# Tuning an antibody Fv against a Caulobacteraceae carrier domain

The target is a carrier domain-containing protein from a Caulobacteraceae bacterium; the sequence used may be just one domain of it.

Target sequence: MDGACPQRAPGERIGGMVAELLAKKGLPPVERDQNLRDAGLASLDIVHLMLAVEDDFGLVVPQDRMTPEAFRSIAAIEALVASLA

Starting Fv: VH: EVQLVQSGPEVKKPGASIKVSCRASGYTFNRRSMTWVRQAPGQGLEWMGWISSRRGKSNSAQKFQGRVTMTTDTSTSTAYMEVRSLRSDDTAVYYCARKRYDLSKLSLTFYWGQGTLVTVSS VL: DIVMTQSPLSLPVTLGQPASISCRSSRGLDEDDAANLLNWFQQRPGQSPRRLIHNVSTRDSGVPDRFSGSGSRTDFTLKISRVEAEDVGVYYCMQLIFGPLTFGQGTKVEIK

Computed backbone of the complex, before any changes:
Amino acid sequence: MDGACPQRAPGERIGGMVAELLAKKGLPPVERDQNLRDAGLASLDIVHLMLAVEDDFGLVVPQDRMTPEAFRSIAAIEALVASLA
Amino acid sequence: EVQLVQSGPEVKKPGASIKVSCRASGYTFNRRSMTWVRQAPGQGLEWMGWISSRRGKSNSAQKFQGRVTMTTDTSTSTAYMEVRSLRSDDTAVYYCARKRYDLSKLSLTFYWGQGTLVTVSS
Amino acid sequence: DIVMTQSPLSLPVTLGQPASISCRSSRGLDEDDAANLLNWFQQRPGQSPRRLIHNVSTRDSGVPDRFSGSGSRTDFTLKISRVEAEDVGVYYCMQLIFGPLTFGQGTKVEIK
């Protein structure tokens, strides 16, 4: 069983996804509570982040929970993931 | 490459049940959801429901609630979908399907099983 | 729940002529730009569906350039510039972002 150890804490996995998106856009890293839109991620980037989170955590986020508020920061996404457990 | 291989065709009588299997090959079964869709002869695709392999949570279309059970077995990388109390209008090809998102490529991929024909007749 | 509505449901075409299929969603697929994540699938007789277009207008690998997609928000179109015999089948628009996956009713393309 090689490969990544995706058993990292949820916040670390989410932070990694956010960091990857920021790097693709040439943007600096963010803090856990930092607003992602203010950091330069556009609405489409947030949609890609939503898709990545669903895929990584094996979740289906209900339509009424796929909102900008729920994906406003790394911390907010972590709370969303925990609530869907 | 991900492949979804389903169980073979079956003929059932009304009132019986059917359990369709969908075995994933390639890796990543335990981190993904599986979607079930059916297609009656000459009709369009109809979403039935989904199940998450990691958490065991599932949801089904209201039309099927009470008759459909979805399960997984991570040790064999297999998802199952059971329809109970079969009726003639349950005759259809049943598909499993999986979406996979790759953040590095910003791409969504969608894989379909080959389909399982279930015929319900007296 | 999102409803995807296709028009027409049956589309007889002459070989070599263009074809156009419309798809409308009951709500925007994203409040900003996620409408760009609408997909088109082709299902040839007896086969599993095959994706042709993702993100509204991006052709999948190996899809001929006679297929093109366009649209935004709630209104989307798949066009085939010159229909060939191998294009017979049913075409579905599909959203894969929100909750349960949702499809149009399908448009059956056949040669007349």
């Amino acid at each position: 069983m090689d490969g990544a150890c995706p058993q990292r804490a949820p916040g670390e996995r989410i932070g990694g996804m956010v960091a990857e998106l920021l790097a693709k856009k040439g943007l600096p890293p963010v803090e856990r509570d930092q607003n992602l839109r203010d950091a330069g991620l556009a609405s489409l980037d947030i949609v890609h982040l939503m898709l990545a989170v669903e895929d990584d955590f094996g979740l289906v986020v209900p339509q009424d929970r796929m909102t900008p508020e729920a994906f406003r920061s790394i911390a907010a996404i972590e709370a969303l993931v925990a609530s869907l457990a | 490459e991900v492949q979804l291989v389903q169980s073979g065709p079956e003929v059932k009588k009304p009132g019986a049940s059917i359990k369709v299997s969908c075995r994933a090959s390639g890796y990543t079964f335990n981190r993904r959801s599986m979607t079930w869709v059916r297609q009656a002869p000459g009709q369009g695709l109809e979403w039935m429901g989904w199940i998450s392999s990691r958490r065991g949570k599932s949801n089904s279309a209201q039309k099927f609630q009470g008759r459909v059970t979805m399960t997984t077995d991570t040790s064999t990388s297999t998802a199952y979908m059971e329809v109970r109390s079969l009726r003639s209008d349950d005759t259809a090809v049943y598909y499993c399907a999986r979406k996979r998102y790759d953040l590095s490529k910003l791409s969504l991929t969608f894989y379909w099983g080959q389909g399982t024909l279930v015929t319900v007749s007296s | 729940d999102i409803v995807m509505t296709q028009s027409p449901l049956s589309l007889p075409v002459t070989l070599g002529q263009p074809a156009s299929i419309s798809c409308r969603s009951s709500r925007g697929l994203d409040e900003d730009d996620a409408a760009n994540l609408l997909n088109w699938f082709q299902q040839r007789p007896g086969q599993s569906p095959r994706r042709l277009i993702h993100n509204v207008s991006t052709r999948d690998s190996g899809v001929p350039d006679r297929f093109s997609g366009s649209g935004s928000r709630t209104d989307f179109t798949l066009k085939i510039s010159r229909v060939e015999a191998e294009d017979v089948g049913v075409y579905y628009c599909m959203q894969l972002i929100f909750g349960p996956l949702t499809f149009g009713q399908g448009t059956k393309v056949e040669i007349k």

The site is mostly helical. It includes the nonpolar Leu44, Val47, Met50, Leu51 and Ala52 around His48, the acidic Glu54 and Asp55, a loop from Gly58 to Val60, and a helix carrying Met17, Glu20, Leu21 and Lys24.

Binder residues take the prefix H: (heavy) or L: (light), and target residues take none. Numbering runs sequentially along each chain. Each trial modifies the parent, the best design so far. All structures and outcomes come from computational prediction, not from experiment.

## Trial 1: L:D32E/L:L37Y

L:D32E/L:L37Y leaves predicted affinity about the same. In CDR-L1, L:Asp32 hydrogen-bonds to Ser43, while the longer glutamate bonds to that residue's backbone and rests on Ala42. L:Leu37 only grazes Val47 and Leu51, whereas tyrosine packs against Leu44 and Val47. The added packing brings no clear benefit, so the starting design stays the parent.

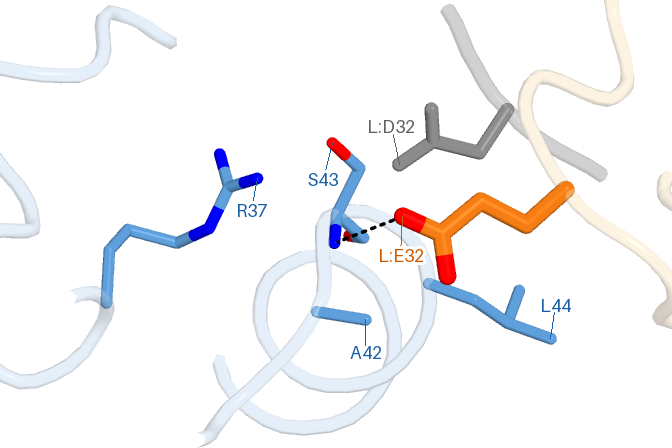
L:D32E near Ala42 and Ser43, with the old binder overlaid on the new pose, the old side chain gray, the new one orange and target residues blue. Only one of the repeated predictions is pictured each time, with dashes for its possible hydrogen bonds; some don't hold up in repeat predictions, and the text doesn't count them.

## Trial 2: H:K99R/H:Y101F

H:K99R/H:Y101F is predicted to boost binding. In CDR-H3, H:Lys99 forms a salt bridge with Glu54. Arginine's broad guanidinium group pairs with both Glu54 and Asp55, and the residue also packs on Leu51 and hydrogen-bonds to its backbone.

H:Phe101 gives up the tyrosine's hydrogen bond to His48 and its packing on Asp55, but still covers His48, Leu51 and Ala52. Better charge pairing is a plausible source of the gain, though neither change is tested alone. Both are carried forward.

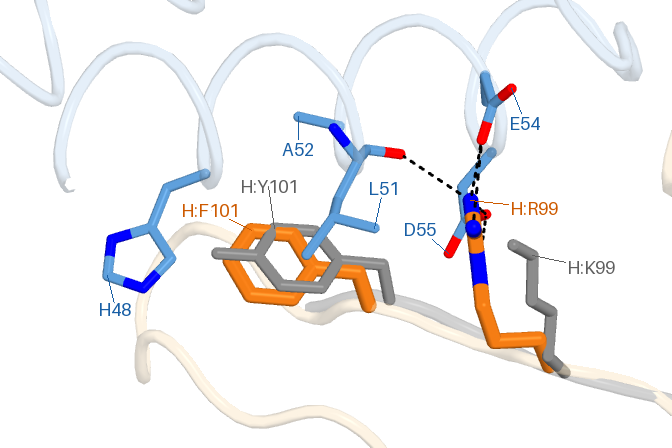
H:K99R and H:Y101F with His48, Leu51, Ala52, Glu54 and Asp55.

## Trial 3: H:R54K/L:L96V

With H:R54K/L:L96V, the prediction hardly moves. H:Arg54 in CDR-H2 has no consistent contact in the parent, and lysine merely brushes Phe57. In CDR-L3, leucine and valine both sit at the fringe of Leu51. Conservative changes at such peripheral positions seem to matter little, and neither is kept.

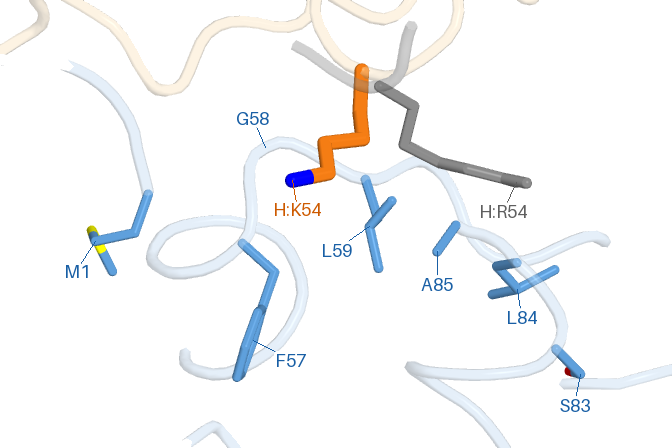
H:R54K near Phe57, Gly58 and Leu59.

## Trial 4: H:R32K/H:S104G

H:R32K/H:S104G is predicted to bind about as well as the parent. Lysine in CDR-H1 keeps the arginine's hydrogen bond to the Asp55 backbone but no longer packs on that residue. H:Ser104 bonds to Glu20 and Lys24 through its own backbone, and glycine retains the Lys24 bond. Both side chains appear replaceable, and the parent stands.

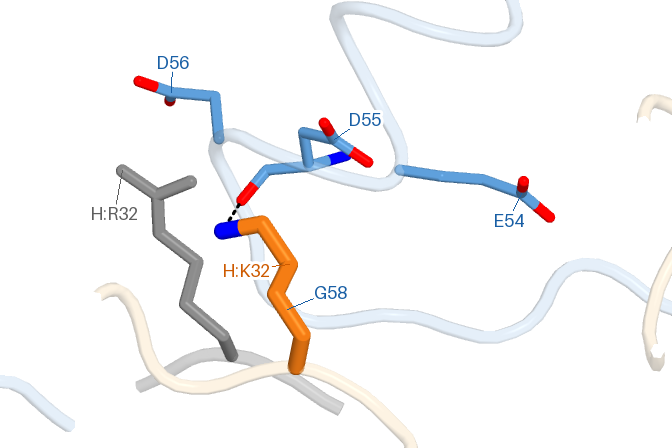
H:R32K beside Glu54, Asp55 and Asp56.

## Trial 5: H:R100E/H:S104M

Predicted affinity is far lower for H:R100E/H:S104M, and no reliable pose emerges. H:Arg100 lies at the edge of Asp55, where glutamate would bring like charges together. Methionine adds bulk where the small H:Ser104 meets Glu20 and Lys24. Either could disturb CDR-H3, but without a pose these remain guesses. The pair is dropped.

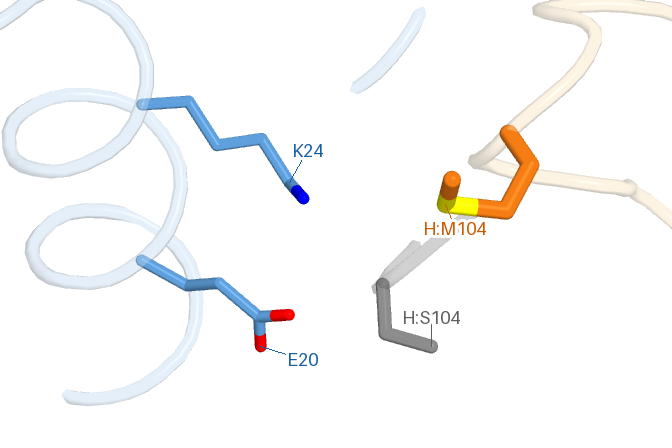
H:S104M overlaid on the parent's pose, next to Glu20 and Lys24.

## Trial 6: H:F101M/L:D33N

H:F101M/L:D33N comes out behind in the prediction. Methionine reaches the same His48, Leu51 and Ala52 as the phenylalanine, and L:Asn33 adds a hydrogen bond to Ser43, which the aspartate only packs against.

The pose shifts, however. H:Leu103 loses Leu21, H:Leu106 loses His48, L:Ile97 loses Leu51, and H:Asp102 nears the like-charged Glu20. A flexible chain may seat the loop less firmly than a flat ring, although the light-chain change could also contribute. The parent is retained.

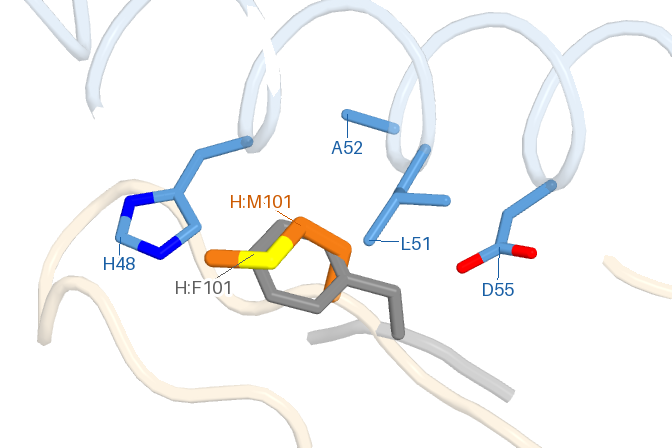
H:F101M against His48, Leu51 and Ala52.

## Trial 7: H:F29L/L:F98Y

H:F29L/L:F98Y makes no real difference to predicted binding. H:Phe29 in CDR-H1 only skims Asp2, and leucine finds no lasting contact. In CDR-L3, a faint contact between L:Phe98 and Gln63 becomes an equally faint one between tyrosine and Val47. The added hydroxyl finds no partner on the target, and neither change is adopted.

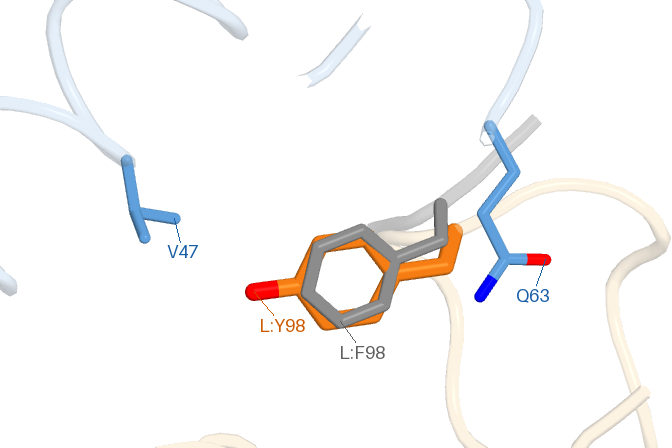
L:F98Y near Val47 and Gln63.

## Trial 8: H:S52D/H:L103Q

H:S52D/H:L103Q is predicted to diminish binding sharply. H:Leu103 in CDR-H3 nestles among Met17, Glu20, Leu21 and Ala52. Glutamine gains a hydrogen bond to the Met17 backbone but loses Leu21, and its neighbor H:Ser104 no longer bonds to Glu20.

In CDR-H2, aspartate replaces a serine lightly touching Gly58 and puts a charge beside the nonpolar Leu59 and Val60. Both changes probably pay a price for shedding water near greasy surfaces. They are discarded.

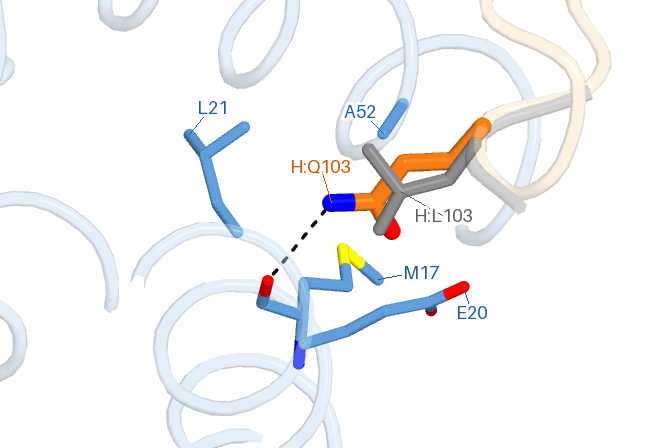
H:L103Q among Met17, Glu20, Leu21 and Ala52.

## Trial 9: H:R99P/H:R100S

H:R99P/H:R100S falls far behind in the prediction, with no dependable pose. Proline cannot reproduce the salt bridges from H:Arg99 to Glu54 and Asp55, and it restricts the loop's backbone. Serine removes another positive charge near Asp55. Lost charge pairing and a distorted CDR-H3 are both plausible causes. The parent is unchanged.

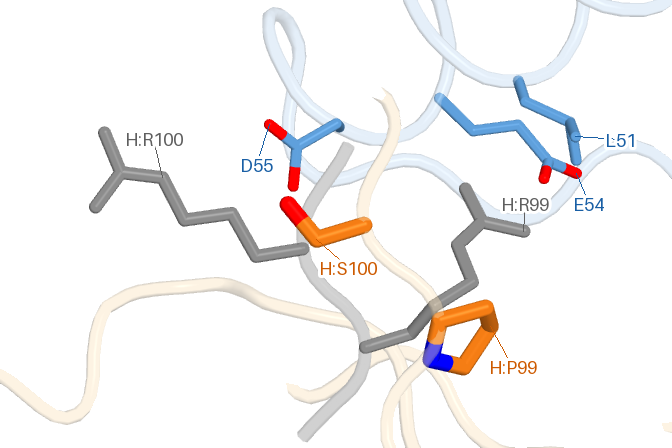
H:R99P and H:R100S with Leu51, Glu54 and Asp55.

## Trial 10: H:R54Y/H:F101R

For H:R54Y/H:F101R, predicted affinity is much lower, and the binder cannot be placed with confidence. H:Arg54 has no regular partner to lose, while H:Phe101 covers His48, Leu51 and Ala52. A charge on that largely nonpolar patch is the likelier problem, though the new tyrosine cannot be ruled out. Neither change survives.

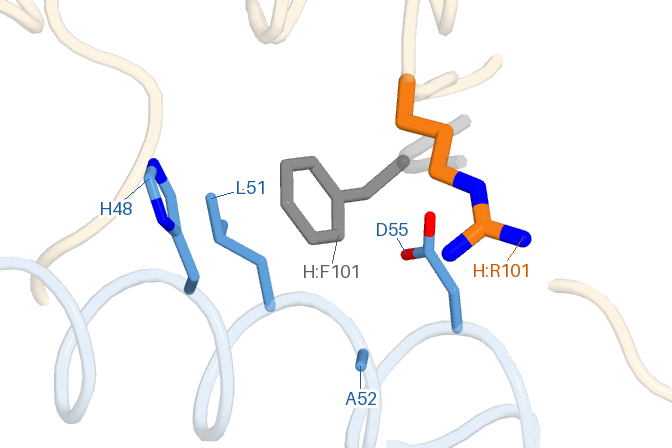
H:F101R overlaid on the parent's pose, by His48, Leu51 and Ala52.

## Trial 11: H:R32K/H:S33V

H:R32K/H:S33V is predicted to bind better. Lysine again preserves the hydrogen bond to the Asp55 backbone. H:Ser33 makes only glancing contact with Gly58 and Val60, whereas valine packs against Gly58, Leu59 and Val60, a good match for a small nonpolar side chain.

Elsewhere, H:Leu108 gains Leu51, L:Phe98 gains Met50 and the L:Gly99 backbone bonds to Gln63, while H:Arg99 loses its bond to the Leu51 backbone. H:R32K was part of a neutral pair in trial 4, which points toward the valine without isolating it. This design becomes the parent.

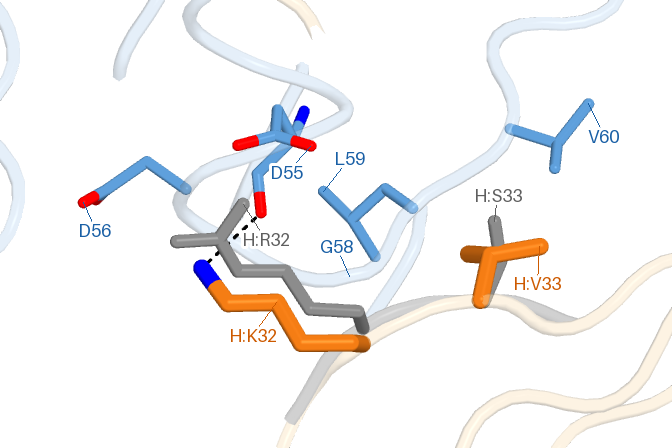
H:R32K and H:S33V with Asp55, Gly58, Leu59 and Val60.

## Trial 12: H:K57R/L:N36S

H:K57R/L:N36S comes out level in the prediction. H:Lys57 in CDR-H2 hydrogen-bonds to the backbone of the C-terminal Ala85, and arginine reaches the Leu84 backbone too. L:Asn36 has no persistent contact, and serine scarcely meets Leu44. Extra bonding at an exposed chain end may be worth little, and H:Ser104 also loses its bond to Glu20. The parent stays.

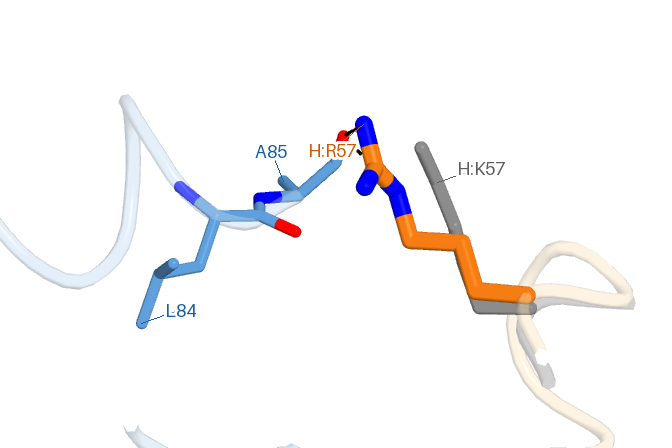
H:K57R beside Leu84 and Ala85.

## Trial 13: H:V33E/L:I97M

H:V33E/L:I97M is predicted to bind far worse. Glutamate keeps the valine's contact with Val60 but loses Gly58 and Leu59, and it brings negative charge to a nonpolar loop. In CDR-L3, methionine lies on Val47, where L:Ile97 lay on Leu51. The contacts from H:Leu108 to Leu51 and from L:Phe98 to Met50 also disappear. Looser packing in both regions may explain the drop, and the pair is rejected.

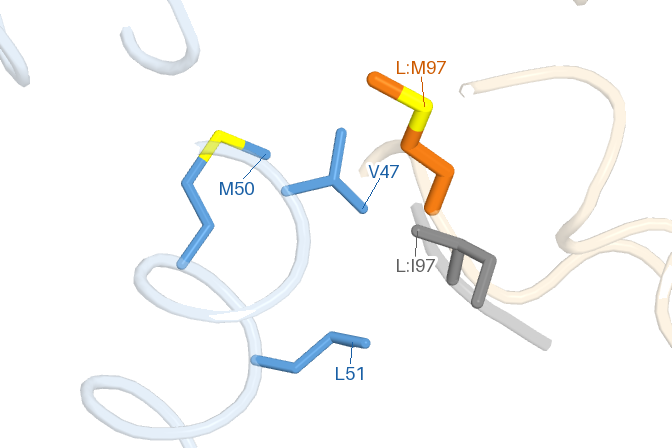
L:I97M near Val47, Met50 and Leu51.

## Trial 14: H:R100K/H:F101V

H:R100K/H:F101V lowers predicted affinity substantially. Lysine keeps the arginine's charge and its marginal contact with Asp55. Valine holds Leu51 and Ala52 and gains a backbone bond to Asp55, but lacks the ring's reach to His48.

H:Leu103 trades Leu21 for His48, H:Arg98 loses its salt bridge to Asp55, and H:Asp102 approaches Glu20. This suggests that the loop rearranges around an underfilled position, although the lysine may play a part. The parent is kept.

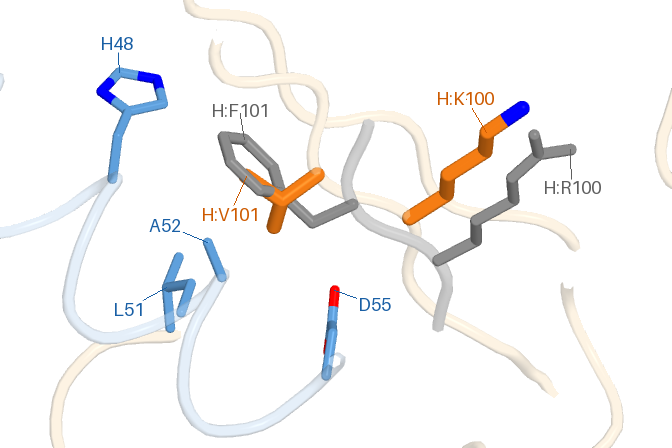
H:R100K and H:F101V with His48, Leu51, Ala52 and Asp55.

## Trial 15: H:R99N/L:I97H

The prediction puts H:R99N/L:I97H far behind. Short, neutral asparagine loses the arginine's salt bridge to Glu54 and only grazes Asp55. Histidine gives up the isoleucine's packing on Leu51 for faint contacts with Val47 and Met66. Next to it, L:Phe98 loses Met50 and L:Gly99 loses Gln63. Charge pairing and nonpolar packing weaken together, so their shares cannot be separated. Neither change is carried forward.

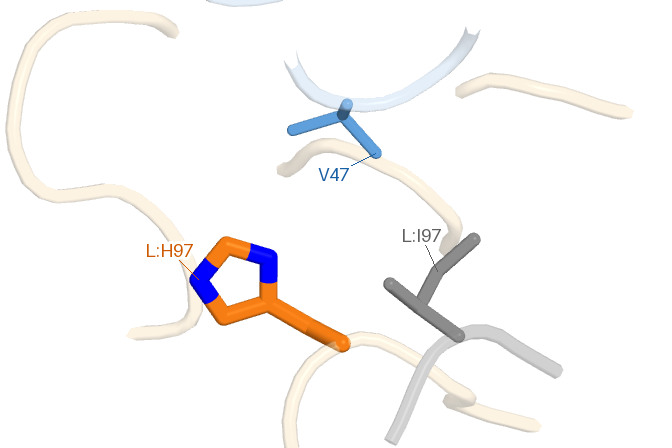
L:I97H near Val47, with the old binder overlaid on the new pose.

## The best design

The design from trial 11 is best overall, carrying H:R32K/H:S33V/H:K99R/H:Y101F. It is predicted to bind far better than the starting Fv, with a confidently modelled interface.

Final Fv: VH: EVQLVQSGPEVKKPGASIKVSCRASGYTFNRKVMTWVRQAPGQGLEWMGWISSRRGKSNSAQKFQGRVTMTTDTSTSTAYMEVRSLRSDDTAVYYCARRRFDLSKLSLTFYWGQGTLVTVSS VL: DIVMTQSPLSLPVTLGQPASISCRSSRGLDEDDAANLLNWFQQRPGQSPRRLIHNVSTRDSGVPDRFSGSGSRTDFTLKISRVEAEDVGVYYCMQLIFGPLTFGQGTKVEIK

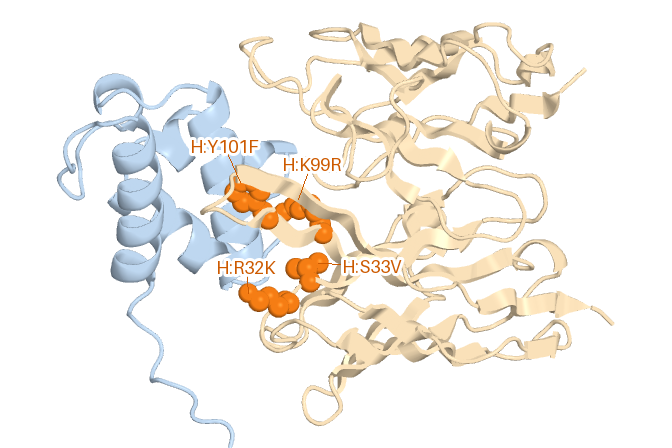
The final complex, with the target pale blue, the binder pale orange and side chains that differ from the start as orange spheres.

## What this target wants

Because changes come in pairs, these preferences are inferences. The predictions favor an interface centered on CDR-H3, with an aromatic ring at H:101 over His48, Leu51 and Ala52, and leucine at H:103 against Met17 and Leu21. They also favor long, positive side chains facing the acidic patch, with H:Arg99 on Glu54 and H:Arg98 on Asp55.

Around this core, the preferred designs have a small nonpolar residue at H:33 against Gly58 to Val60, and isoleucine at L:97 on Leu51. H:Trp50 on Val60, H:Leu106 on Lys24 and His48, and L:Phe98 on Met50, Gln63 and Met66 complete much of the packing. Conservative changes at H:32, H:54, H:57 and L:96 appear tolerated.

The predictions argue against removing the positive charge at H:99, replacing the ring at H:101, or putting polar or acidic groups on the nonpolar patches. H:Arg100 is best left alone as well, since every pair that alters it fares much worse. An added hydrogen bond is not expected to make up for lost packing in the core.